Nanobody design against an ancillary SecYEG translocon subunit

The target was an ancillary subunit of the SecYEG protein translocon from Pseudomonadota, or possibly one domain of it. Its binding site was mostly helical, with exposed hydrophobic side chains bordered by charged ones.

Target sequence: MNEYETEEQQVAALKKWWKENSSTLIIGLLIGVSALYGWRYYAEQNNVHAVQASDLYMQIAQSVTLQTIDDKTLDINNKLINDYSDTPYAALSSLALAKYEYEKNNIENAAAQLELAIKHANEDTVKQIARLRLIRIYIEQKKYTEAETILNSEHDSAYDAQFAELKGDVYSAQGNLAQARVAYDEAIKLQGFSASKWLKLKRQNLGA

Starting nanobody: EVQLVESGGGLVQAGGSLRLSCVASGIGANLFFMAWYRQPPGNERDWVATILGDITAYADSVKGRFTVSRDNAKNTLYLQMNSLEPEDTATYYCWDGLEFIWGQGTLVTVSS

The predicted pose of the binder on its target:
């Protein structure tokens, strides 16, 4: 029996086997390729989402820098808050608008934008930056009770130096110079070699 | 007010490495959202790299060669530049994406 198999019969048997099994191999390949392509597409869409939020934020930053806030800018801010709140750029946009409002001397609007940044922050760093800036606005408004409420709130020890400096600013603005010196000295101690020239100048300005 | 000071630029041969530093100072200074830009001689300022929280992004021209990083304890942003090419010759600037301020720039020259 095997002696009567020709090369043509062997080739025909291989072609039949391939035809009967190739659809299974093709289906398996298609499933594998589809899974890899689907994973690649999903990862690319997440990158596009973050890039879109970044581009929208850069438009906000440009408008703030140029002092050209208009309805388009406000629409972009709303889009960031509504569609990109899972990114850092939503809270960062509120910080940028607070800067604009402050530079326009719209102090209450600046405070409102900082409160929105705190509300939408999905990163502790953004929240603490907004809180530190809000304290400065409260000091300027002579709202020392509101400033102290934030200053007495819990924060990560990484912010101890900045909170100490702002305590010094509150005491200094109230005329409590002895307490201001203590607070500024603590801020300088916590910052060590990194203590800013401005912080040292504020302390020096108090004497003793 | 926040201030940015770049350093570490200089002359380096093609294929070499250089590390740039950008020190942030002032009340509210932080490195949460920082970027590097470069301005080649006679050209506009081009984006190089961004660090935002834990996310980094790079221009296609520098991917795999440049690494952005930060040291929060020192308030210093870094740009590690490897496999430098003459086309990397530029003044490099750091940018603060929260304060919208630039540093003064540091010149990098890559000789062939």

Residues are numbered sequentially along each chain, without an antibody numbering scheme. All structures and binding effects here are computed, so they are plausible estimates rather than measurements. Each step mutated the baseline, meaning the best design up to that point.

1. L52F and G97M changed the binder's CDR2 and CDR3. Leu52 had rested on target Pro88, Tyr89 and Leu92, while the Gly97 backbone hydrogen-bonded to target Tyr57. The result was a predicted loss, and the baseline stayed. No reliable pose emerged; either larger side chain may have crowded the interface.

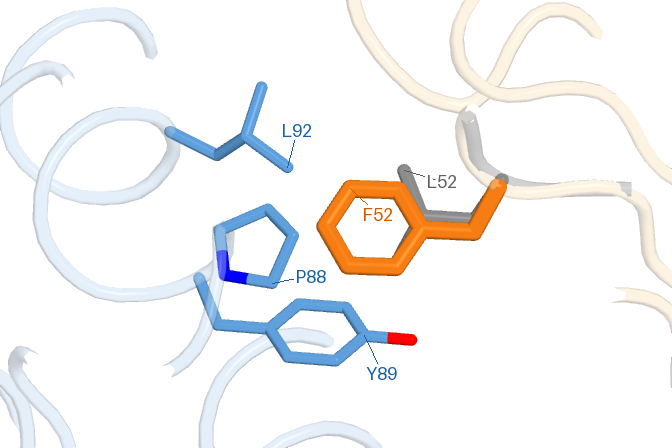
L52F overlaid on the earlier pose near target Pro88, Tyr89 and Leu92, with the old side chain gray, the new one orange and target residues blue. Each close-up shows one of several predicted models, with close polar atoms joined by dashes; the text counts only contacts that most of the models share.

2. G26N altered a CDR1 glycine without steady target contact, and G97D replaced the glycine bonded to target Tyr57. A large predicted loss ruled the pair out. The complex could not be placed with confidence. Both replacements of Gly97 accompanied losses, suggesting little room for a side chain, although neither was tested alone.

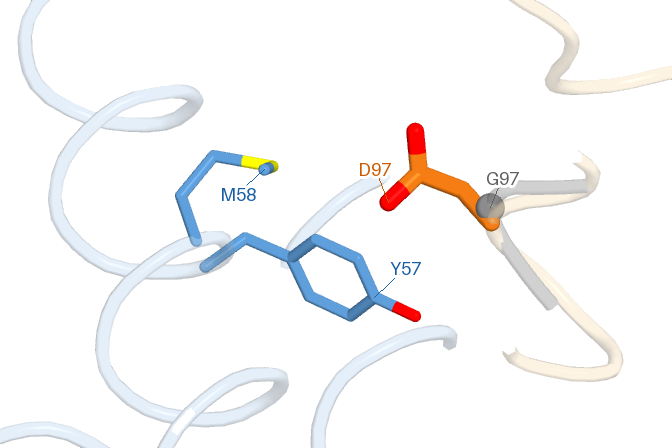
G97D overlaid on the earlier pose beside target Tyr57 and Met58.

3. F33L and F100S removed two binder rings. Phe33 had contacted target Tyr57, Tyr89 and Leu92; Phe100 had covered target Tyr57, Ala61, Val64, Ala96 and Lys99. The pair was dropped after a predicted loss. Its pose was uncertain, plausibly because two hydrophobic patches lost coverage at once.

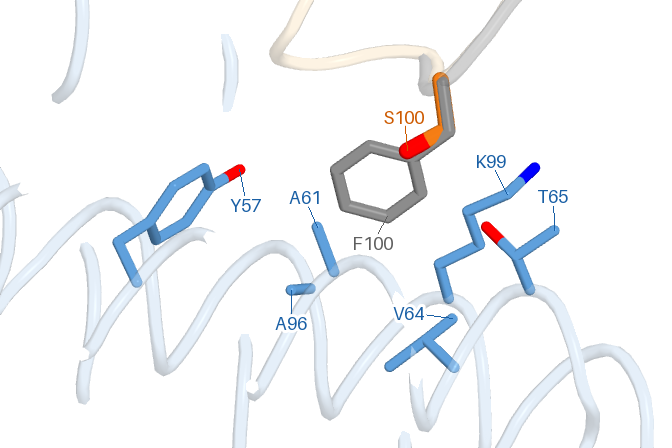
F100S overlaid on the earlier pose near target Tyr57, Ala61, Val64 and Lys99.

4. I55S changed a CDR2 residue with no stable contact, and L98V shortened a CDR3 residue that grazed target Tyr57, Leu92, Leu95, Ile129 and Arg133. They brought a predicted gain and entered the baseline. In a shifted pose, Val98 packed against target Ile129, Ser55 made no steady contact, and binder Phe100 left target Lys99. Firmer packing or a more polar CDR2 surface may have helped.

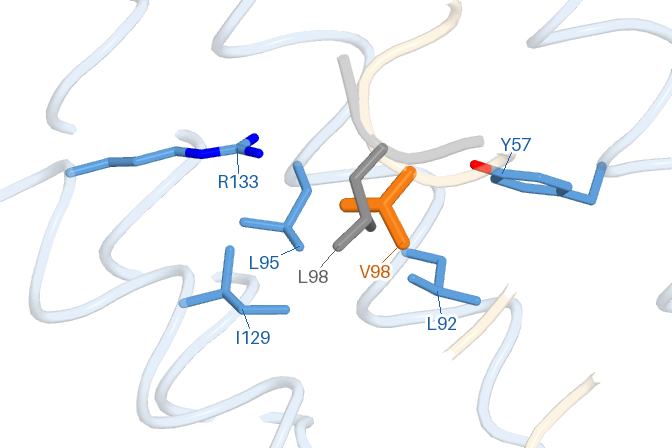
L98V among target Tyr57, Leu92, Leu95, Ile129 and Arg133.

5. F32M and L52H replaced binder Phe32, then against target Pro88, Glu123, Thr125 and Val126, and binder Leu52, then against target Tyr89. The predicted loss was large, and neither was kept. The binder moved: Met32 met target Thr125 and Ile129, His52 met target Pro88, and binder Phe33 lost target Tyr57. New contacts elsewhere did not compensate, perhaps because flexible methionine and polar histidine fitted these surfaces poorly.

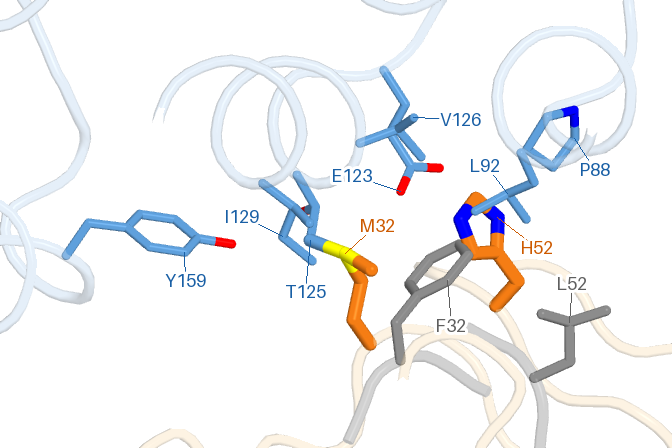
F32M and L52H near target Pro88, Glu123, Thr125, Val126 and Ile129.

6. F32L and F33I made two CDR1 aromatics aliphatic. Phe32 had touched target Pro88, Glu123, Thr125 and Val126, and Phe33 had touched target Tyr57, Met58, Tyr89 and Leu92. This produced a large predicted loss, leaving the baseline unchanged. No dependable pose was found, suggesting that greasy side chains could not substitute for one or both flat rings.

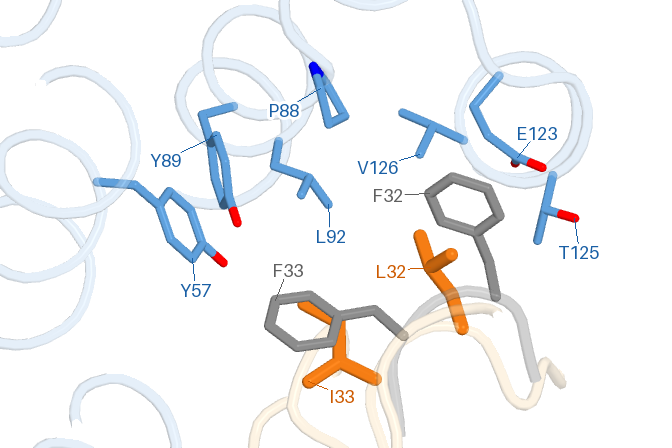
F32L and F33I near target Tyr57, Tyr89, Leu92, Glu123 and Val126.

7. N30S shortened a binder residue lying on target Ile129, and F32W enlarged the ring over target Pro88, Glu123, Thr125 and Val126. A predicted loss followed, so both were discarded. Ser30 retained Ile129, Trp32 added target Leu92, and binder Ile27 reached target Arg136 and Leu166. These extra contacts did not explain the loss, though the bulkier ring may have forced the accompanying pose shift.

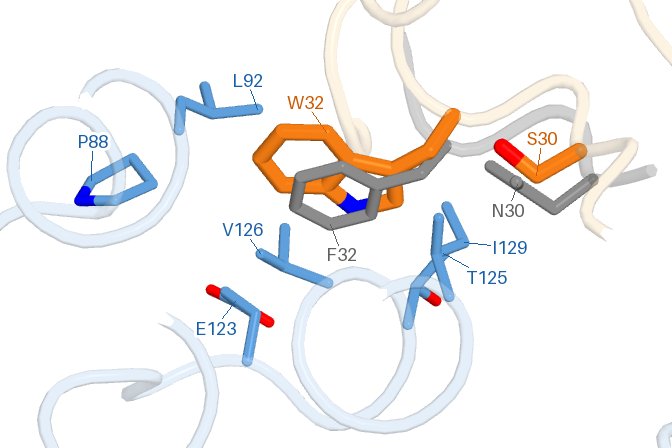
F32W and N30S beside target Leu92, Glu123, Thr125, Val126 and Ile129.

8. T56I changed a CDR2 residue lacking steady contact, while F100L replaced the binder ring on target Tyr57, Ala61, Val64 and Ala96. With a predicted gain, this variant became the baseline. The pose adjusted, and Leu100 exchanged target Tyr57 for Lys99 while keeping the other three. Leucine probably suited this aliphatic patch, but an indirect effect of Ile56, which made no lasting contact, remained possible.

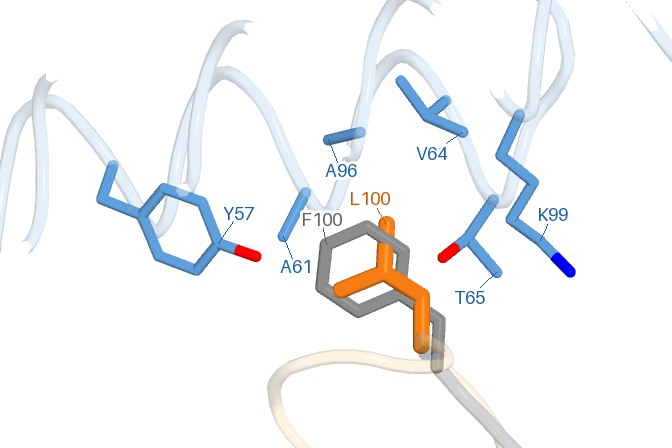
F100L among target Tyr57, Ala61, Val64, Ala96 and Lys99.

9. F32L was combined with W95H. Binder Phe32 had lain on target Glu123, Thr125 and Val126, and binder Trp95 on target Met58. The variant was set aside with a large predicted loss. Leu32 lost Val126, and His95 contacted target Leu29 instead of Met58. Binder Phe33 and Val98 also lost target Tyr57 and Ile129, respectively. A new backbone hydrogen bond from binder Gly28 to target Gln162 apparently could not offset the weaker hydrophobic packing.

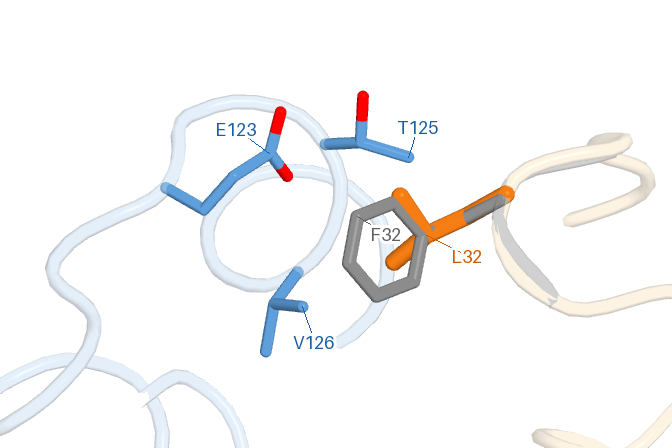
F32L near target Glu123, Thr125 and Val126, with the old binder overlaid on the new pose.

10. F32S and W95R put polar residues in place of the binder rings on target Glu123, Thr125 and Val126 and on target Met58. Here too the predicted loss was large, and the baseline held. The pose was unresolved. Serine probably covered too little surface, and arginine may have brought charge into a nonpolar contact.

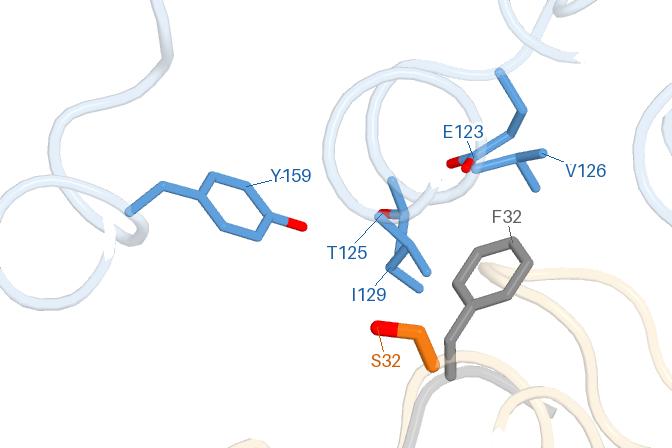
F32S near target Glu123, Thr125 and Val126.

11. V98Y and L100Y introduced tyrosines into CDR3. Val98 had contacted target Ile129, and Leu100 target Ala61, Val64, Ala96 and Lys99. A large predicted loss excluded both. Tyr98 added target Leu92 and Leu95, while Tyr100 hydrogen-bonded to target Tyr57 but left both alanines. The binder shifted, breaking its Gly97 hydrogen bond and its Trp95 contact with target Met58. Bulk at 98 or the hydroxyl at 100 may have displaced the loop.

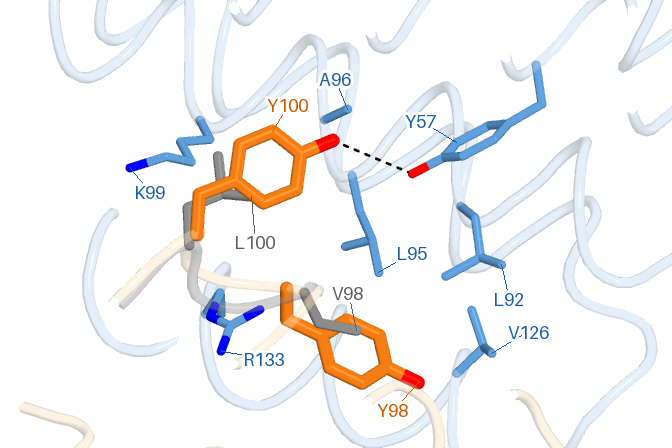
L100Y and V98Y near target Tyr57, Leu92, Leu95 and Lys99, with the old binder overlaid on the new pose.

12. V98I and L100N revisited the same binder residues, one on target Ile129 and the other on the patch around target Val64. They gave a large predicted loss and were not retained. Ile98 added target Leu92, but Asn100 held no steady contact. The shifted binder again lost its Gly97 bond and Trp95 packing, despite a new salt bridge from its Glu99 to target Lys99. An amide likely made a poor anchor on this nonpolar patch.

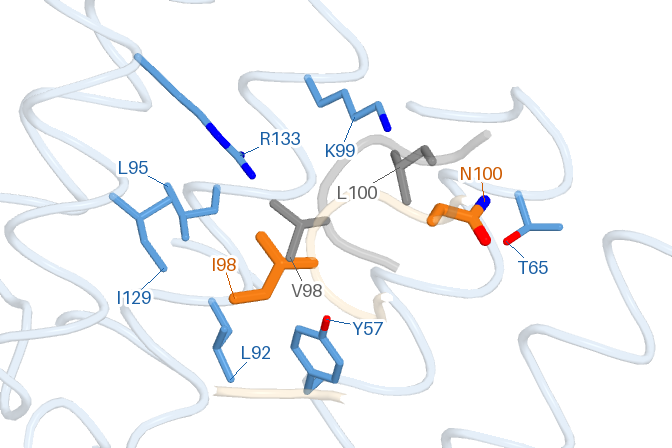
V98I and L100N near target Tyr57, Leu92, Lys99 and Ile129.

13. A57I enlarged a CDR2 residue without steady contact, and V98L restored leucine at the binder position touching target Ile129. The outcome was a predicted gain, and both joined the baseline. Ile57 reached target Ala50 and Val51, while Leu98 kept Ile129. As the pose shifted, binder Tyr37, Trp47 and Leu52 picked up target Met58, Val51 and Leu92, respectively. The broader hydrophobic interface was a likely cause, though neither mutation was isolated.

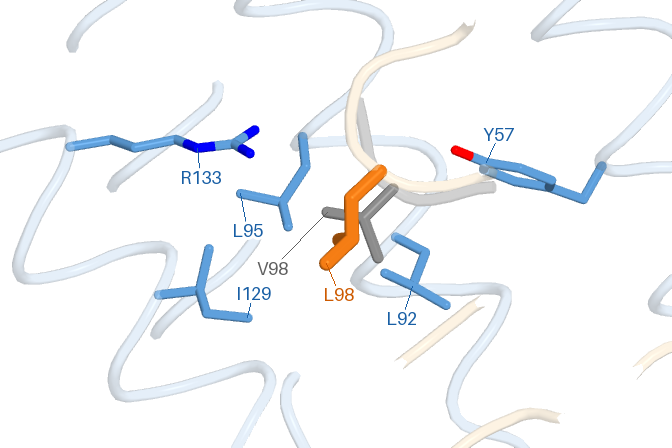
V98L among target Tyr57, Leu92, Leu95, Ile129 and Arg133.

14. F32Y added a hydroxyl to the binder ring on target Glu123, Thr125 and Val126. L52V shortened the binder leucine on target Pro88, Tyr89 and Leu92. Predicted binding was essentially unchanged, so the baseline remained. Tyr32 kept its packing and hydrogen-bonded to Glu123, whereas Val52 lost Leu92. The effects may have cancelled, or both may have been small.

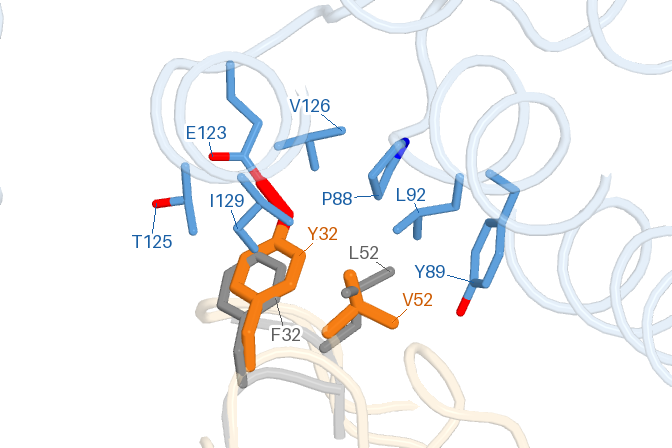
F32Y and L52V near target Pro88, Tyr89, Leu92, Glu123 and Val126.

15. I27V trimmed a CDR1 residue that had no stable contact by then, and L98Q replaced the binder leucine on target Ile129. The pair showed a predicted loss and was left out. Val27 brushed target Arg136, and Gln98 traded Ile129 for target Leu92 and Leu95. The pose moved, undoing the Tyr37, Trp47 and Leu52 contacts gained in step 13. Glutamine's amide may have been unwelcome among hydrophobic neighbors.

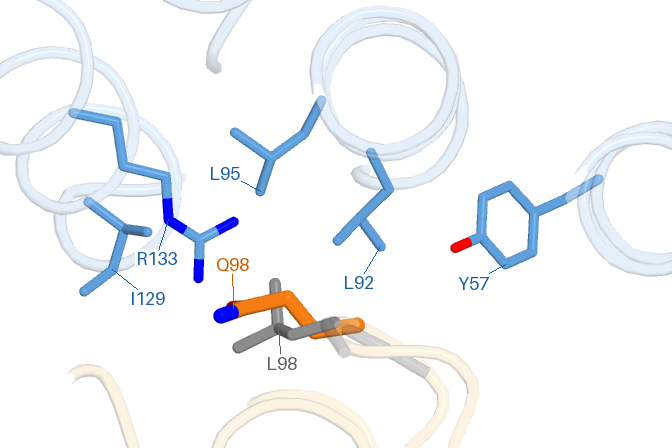
L98Q among target Tyr57, Leu92, Leu95, Ile129 and Arg133.

The best design came from step 13 and carried I55S, T56I, A57I and F100L. It had a confidently modelled interface and a large predicted gain over the start.

Final nanobody: EVQLVESGGGLVQAGGSLRLSCVASGIGANLFFMAWYRQPPGNERDWVATILGDSIIYADSVKGRFTVSRDNAKNTLYLQMNSLEPEDTATYYCWDGLELIWGQGTLVTVSS

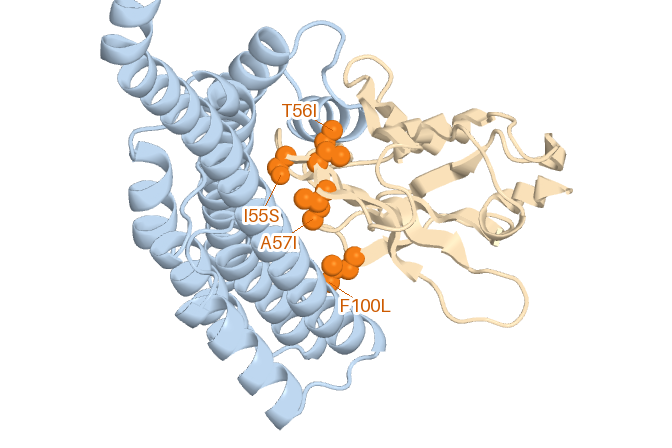
The final complex, with the target pale blue, the binder pale orange and side chains differing from the start as orange spheres.

The predictions favored broad hydrophobic coverage of this target, although paired mutations left individual preferences tentative. In CDR1, they favored phenylalanine, or possibly tyrosine, at 32 against target Glu123, Thr125 and Val126, and Phe33 against target Tyr57, Tyr89 and Leu92. In CDR2, aliphatic residues suited 52, by target Pro88 and Tyr89, and 57, by target Ala50 and Val51. Binder Tyr37, Trp95 and Trp102 gathered around target Met58, with binder Trp47 on target Val51.

In CDR3, the predictions favored leucine or valine at 98 against target Ile129, and leucine at 100 against target Ala61, Val64 and Lys99. Binder Gly97 supplied a backbone hydrogen bond to target Tyr57, and binder Glu99 a salt bridge to target Arg133. The changes to avoid, judging by predicted losses, were removing the rings at binder positions 32, 33 or 95, enlarging 32 to tryptophan, adding a side chain at 97, and placing rings at 52 or polar groups at 98 or 100.